Engineer: Which surface does the nanobody cover on this MmcQ/YjbR family DNA-binding protein from the Rhizobium/Agrobacterium group?

Target: MTDSVDTIYARLKRLSAEANLPGVEESTSYGNPALKVGGKSFVAVKNNETVVLSVSIDDKERLIEMAPDIYYQTDHYVGWPSLPLRAGEISDAELKERLIGAWRFRAPKKLAARFQG

Starting nanobody: DVQLVESGGGLVQAGGSLRVSCAASGRTRDIAVMGWFRQAPGKEREFVAAIVWPTGSTYYADSVKGRFTISRDSAKNTVYLQMNSLKPEDTAVYYCAADLYYDENYTLTEENFDYWGQGTQVTVSS

Predicted structure:
Amino acid sequence: MTDSVDTIYARLKRLSAEANLPGVEESTSYGNPALKVGGKSFVAVKNNETVVLSVSIDDKERLIEMAPDIYYQTDHYVGWPSLPLRAGEISDAELKERLIGAWRFRAPKKLAARFQG
Amino acid sequence: DVQLVESGGGLVQAGGSLRVSCAASGRTRDIAVMGWFRQAPGKEREFVAAIVWPTGSTYYADSVKGRFTISRDSAKNTVYLQMNSLKPEDTAVYYCAADLYYDENYTLTEENFDYWGQGTQVTVSS
């Protein structure tokens, strides 16, 4: 029995709310459920297993090296500041930290400067 | 965190050609899209051309299609705009722009690009 896209998306929304991330909008990205800030997607649910985060290329490489059970990439994501992760392998605490980081990566500078989370 | 420096502007006769360049530095690995805008005196800044960095896909304003070509040199983190068959109405300051975000709904407008160069003047004489 696996998670559903809806269950994973509800988890992302809950953790984003718990982190008090301002300006978060529900939307879609390439047809997938996504959360956006300033019109830019910072996280999306790719399927019933995979979440895709916005992160810098340097951070993506470090996360894959340090925690390959959680973070990975396929050829599709090479060259993009986008990082697939296995939703079932990541704790809520770590996913919340990733969501905060992804939000900061995409948020308009003025909005990000006011956030103290 | 991304710095953009244009070069290659100048004076050219109508019908002539010119190439402008834009070198990026800083967080260049995270660039998703680079492009060119231009601003003629008394007019708003308008889109000219863009290239999506990971894929190489290109986009052009209707007014420059067939005459201008955007290209990239990934090793130098540089984008080029080759401008052929230049017209007096192409006279403008040409600005390099970049953003770390691109998706299927991204509109290539001034508001969406976070990083800008200082501009290079292109003047096309009659």

Analyst: Numbering sequentially along each chain, CDR1 meets the target's helical I57, D58, E61 and F105, while CDR2 rests on its loop residue W80. CDR3 spans the target's loop Y30, strand residues K40 and S41, and helical R106. All structures and outcomes here are computed, with nothing measured experimentally.

Engineer: What does P54W+Y102W do, in CDR2 and CDR3?

Analyst: It underperforms the starting reference in silico. W54 gains a hydrogen bond to the target's G79 backbone, but binder positions 52 and 102 lose their packing on target W80. Two bulky rings may fit poorly here.

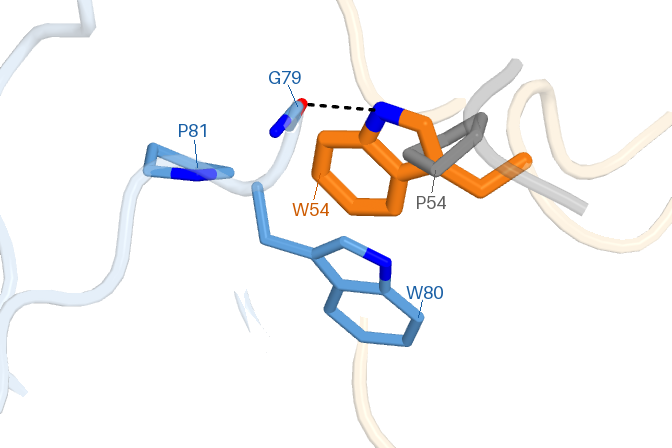
P54W beside target G79, W80 and P81, with the old side chain gray, the new one orange and target residues blue. Here and below, any dashes link polar atoms that lie close in one sampled model; the text follows the consensus of the predictions, so the two can differ.

Engineer: And D99S+Y102F, both in CDR3?

Analyst: The pair is predicted to be harmless, and the reference stays. S99 gives up the salt bridge to target K40, while F102 packs on target W80 as tyrosine does, suggesting the hydroxyl is dispensable.

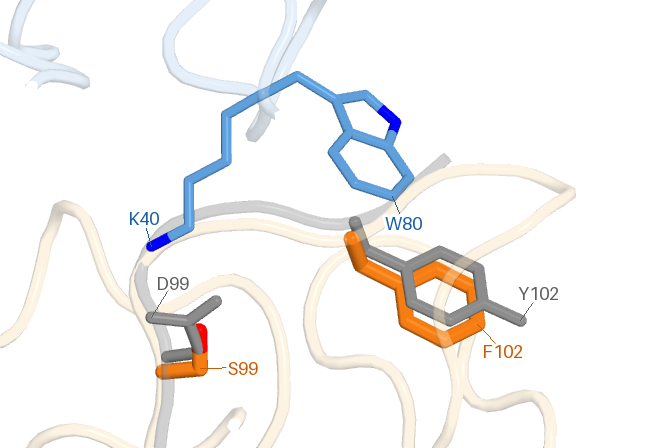
D99S+Y102F with target K40 and W80.

Engineer: What about Y102F+N112M, also in CDR3?

Analyst: A predicted gain, making this the reference. F102 keeps its packing. Where N112 only grazes target K40, M112 packs against it and forms a backbone hydrogen bond. Methionine plausibly suits lysine's hydrocarbon stem, though neither mutation is tested alone.

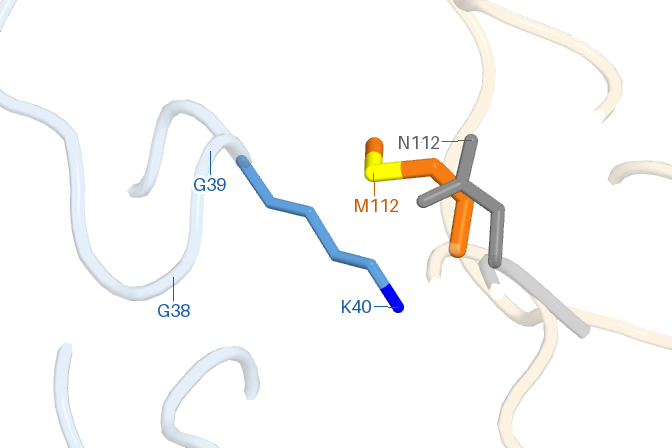
N112M with target G38, G39 and K40.

Engineer: How does E104D in CDR3 fare?

Analyst: It is predicted to bind more tightly and becomes the reference. D104 still packs on target Y30, and its side chain hydrogen-bonds to that residue's backbone. Binder D103 and N105 gain hydrogen bonds to target S29 and T28, so the shorter acid may seat the loop better.

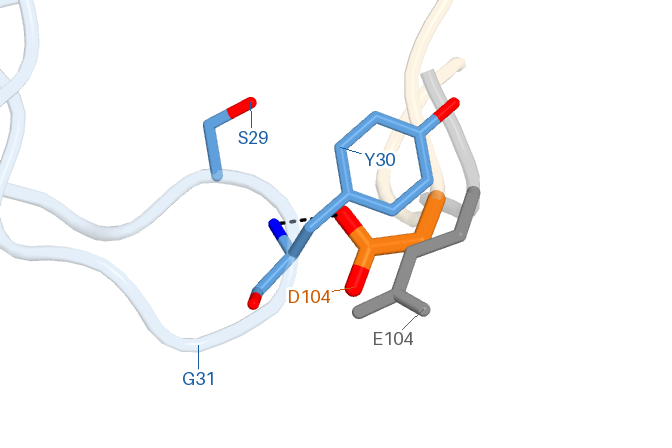
E104D with target S29, Y30 and G31.

Engineer: And its neighbour, D103Y?

Analyst: That is predicted to be harmful. Tyrosine packs on target S29 and Y30 but forfeits aspartate's hydrogen bond to S29 and salt bridge to target K36. Binder D104 and N105 lose contacts too, as though the ring displaces them.

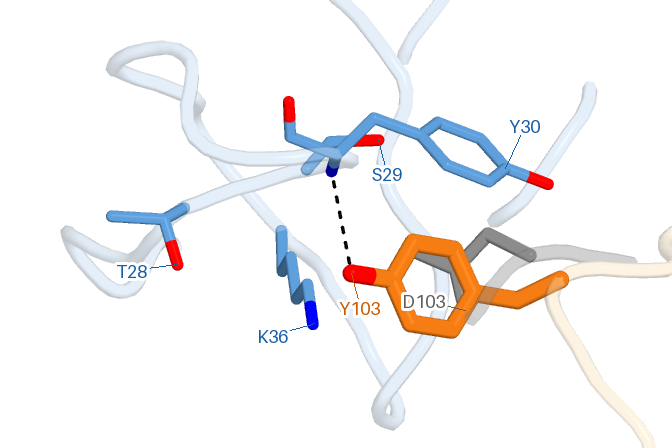
D103Y with target T28, S29, Y30 and K36.

Engineer: What happens with R29I+L100R, in CDR1 and CDR3?

Analyst: The mutant is predicted to bind more weakly. I29 still packs on target I57 but cannot form arginine's salt bridges to target D58 and E61. R100 only brushes target R106, losing leucine's backbone hydrogen bond there and its packing on target F105. Either mutation could be responsible.

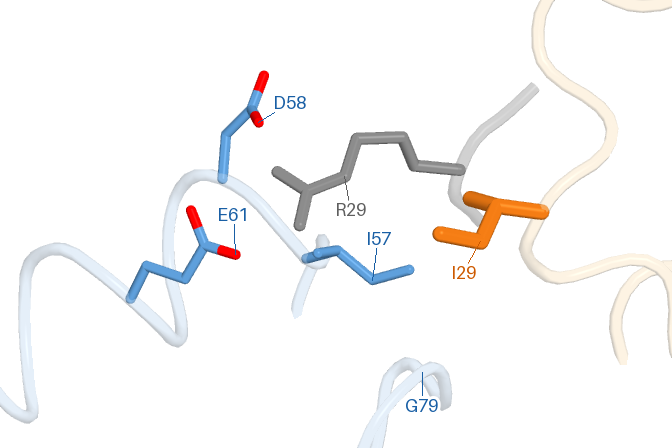
R29I with target I57, D58, E61 and G79.

Engineer: And F102Y+D104I in CDR3?

Analyst: A large predicted loss. Y102 packs on target W80, which F102 now only skims. I104 lies against target Y30 but cannot hydrogen-bond to its backbone, and the binder's D103 salt bridge to target K36 disappears. The missing carboxylate seems the likelier cause.

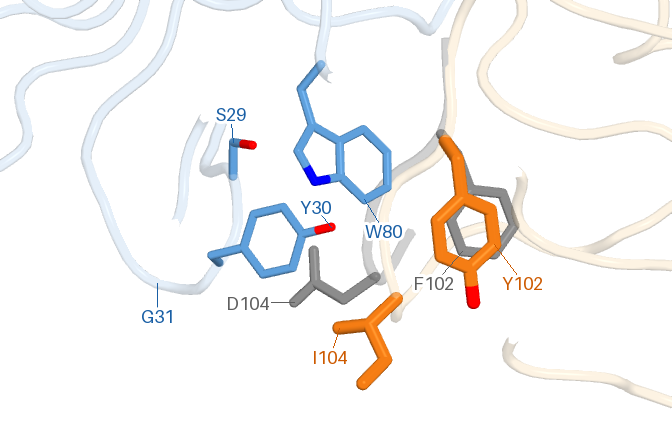
F102Y+D104I with target S29, Y30, G31 and W80.

Engineer: What of D30V+P54V, in CDR1 and CDR2?

Analyst: It underperforms in silico. V54 keeps proline's packing on target W80, but V30 loses aspartate's contact with target S56 and hydrogen bond to the target's I57 backbone. Binder R29 also lets go of target D58, suggesting that CDR1 loosens.

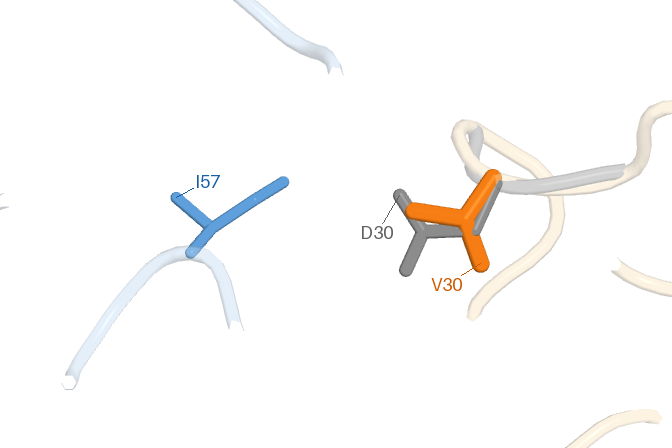
D30V near target I57, with the old binder laid onto the new pose.

Engineer: How about R29K+Y101T, in CDR1 and CDR3?

Analyst: It is predicted to be very harmful, and the binder cannot be placed reliably. In the reference, Y101 packs on target K40, S41 and R106 and hydrogen-bonds to the S41 backbone. Threonine probably lacks that reach, but the lysine may contribute too.

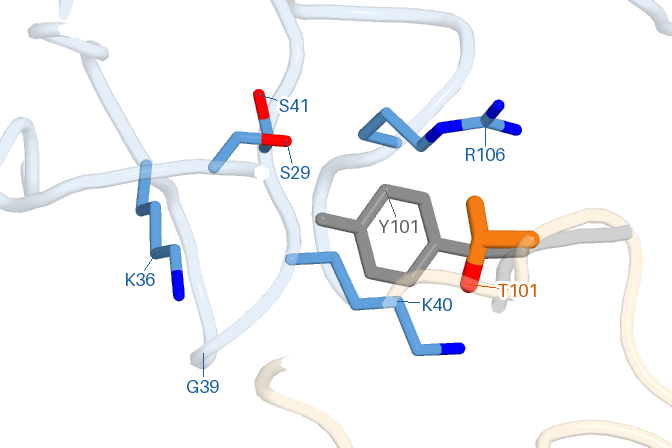
Y101T with target S29, K36, G39, K40, S41 and R106.

Engineer: And D30E+D99V, in the same loops?

Analyst: It is predicted to bind much more weakly. E30 keeps its hydrogen bond to target I57 and packs more widely, while V99 loses the salt bridge to target K40. The D99S mutant tolerates losing that bridge, so the contacts leave this drop unexplained.

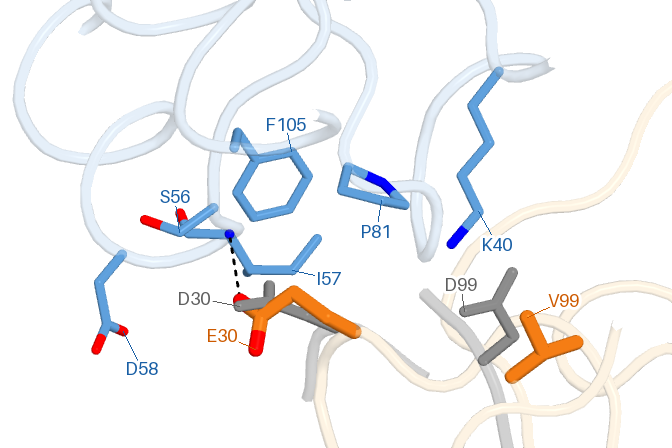
D30E+D99V with target K40, S56, I57, D58, P81 and F105.

Engineer: What does R27F+Y101K give, again in CDR1 and CDR3?

Analyst: A steep predicted loss, with no trustworthy pose. The reference's R27 packs on target F105. Lysine at binder 101 would put positive charge between target K40 and R106, a plausible but unconfirmed cause.

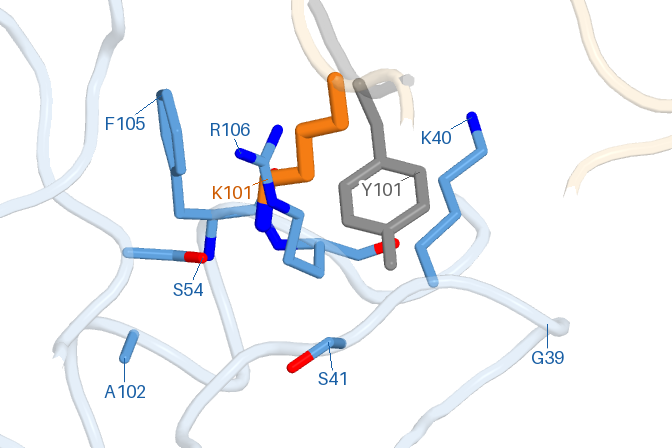
Y101K laid onto the earlier design's pose, with target G39, K40, S41, S54, A102, F105 and R106.

Engineer: And R29K alone?

Analyst: It underperforms badly in silico. K29 keeps target I57 and D58 but loses E61, perhaps because arginine's broader head spans both acids. The R29I mutant loses both bridges and falls less, albeit with a second mutation, so bridges alone do not explain the size.

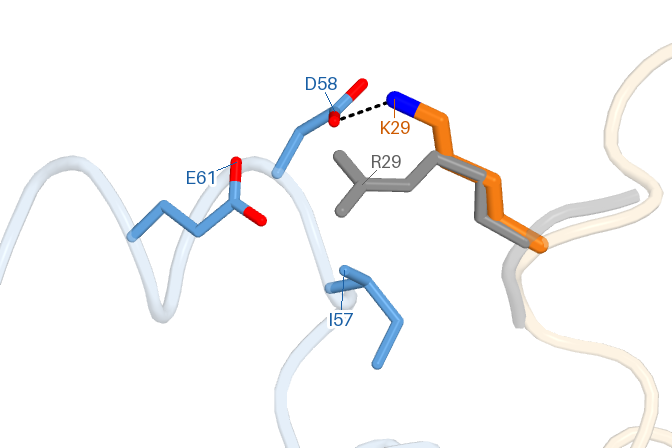
R29K with target I57, D58 and E61.

Engineer: What about Y101W+N105D in CDR3?

Analyst: The pair is predicted to be strongly harmful. W101 still packs on target K40 and R106, but hydrogen-bonds to target S41's side chain instead of its backbone. D105 loses asparagine's bond to the target's T28 backbone, and binder D103 loses target K36. Either change might unsettle the loop.

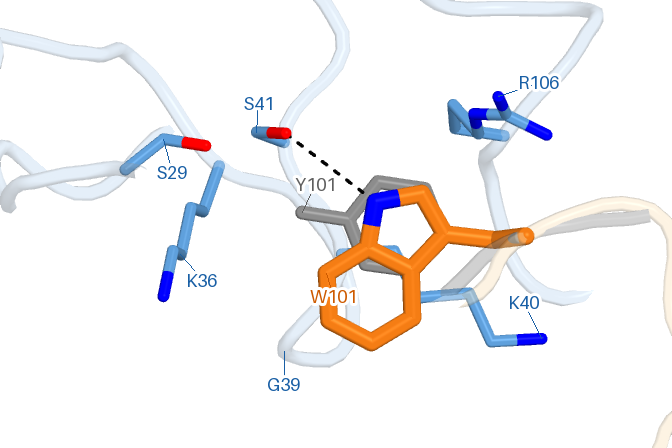
Y101W with target S29, K36, G39, K40, S41 and R106.

Engineer: And L100R+N105T, in that loop too?

Analyst: It outperforms the reference in silico and replaces it. R100 keeps leucine's contacts and adds a hydrogen bond to the target's F105 backbone, while T105 swaps target T28 for a hydrogen bond to target K36. The credit cannot be divided. Arginine makes none of these bonds alongside R29I, so its fit may depend on CDR1.

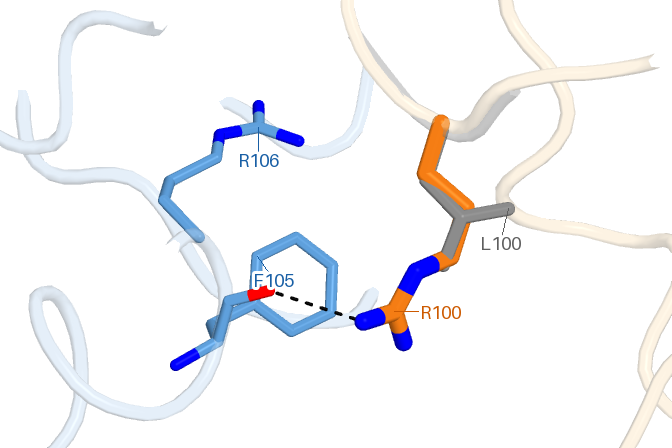
L100R with target F105 and R106.

Engineer: How does Y101R+T105S do in CDR3?

Analyst: It is predicted to bind far more weakly. S105 keeps the bond to target K36. R101 retains target R106 and reaches target S82 but abandons target K40 and S41, suggesting that it fills tyrosine's site poorly.

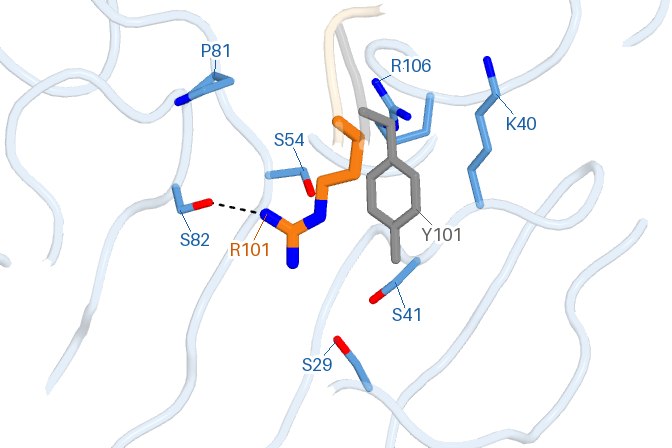
Y101R with target S29, K40, S41, S54, P81, S82 and R106.

Engineer: And D99N+R100L, also in CDR3?

Analyst: A major predicted loss. N99 trades the salt bridge to target K40 for a glancing contact, and binder M112 slips off that lysine. L100 loses arginine's hold on target F105. Both sites may contribute.

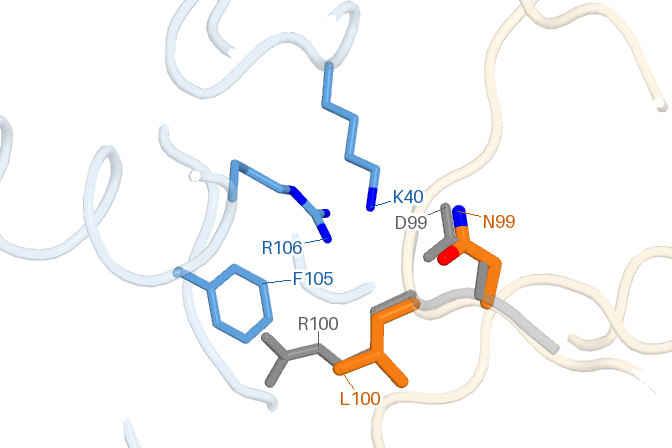
D99N+R100L with target K40, F105 and R106.

Engineer: Which design is best overall?

Analyst: The one carrying L100R+Y102F+E104D+N105T+N112M, which far outperforms the start in silico and has a confidently predicted interface.

Its sequence: DVQLVESGGGLVQAGGSLRVSCAASGRTRDIAVMGWFRQAPGKEREFVAAIVWPTGSTYYADSVKGRFTISRDSAKNTVYLQMNSLKPEDTAVYYCAADRYFDDTYTLTEEMFDYWGQGTQVTVSS

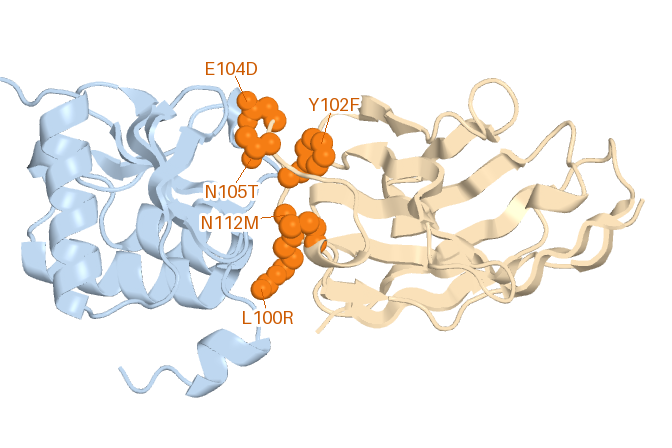
The final complex, with the target pale blue, the binder pale orange and side chains that differ from the start as orange spheres.

Engineer: So what does this target want?

Analyst: The predictions favor arginine at binder 29 for target D58 and E61, and short acids at binder 103 and 104 for target S29, Y30 and K36. Single mutations support all three. Paired mutations suggest keeping binder Y101 against target K40, S41 and R106, binder D30 against the target's I57 backbone, and binder P54 on target W80. They also favor binder R100 at target F105, binder T105 at target K36, and binder M112 along target K40, the lysine that binder D99 and D114 pair with.

The predictions argue against lysine at binder 29 and tyrosine at 103. Less certainly, they disfavor replacing Y101, hydrophobic side chains at 30, 99 or 104, and tryptophans at 54 and 102 together.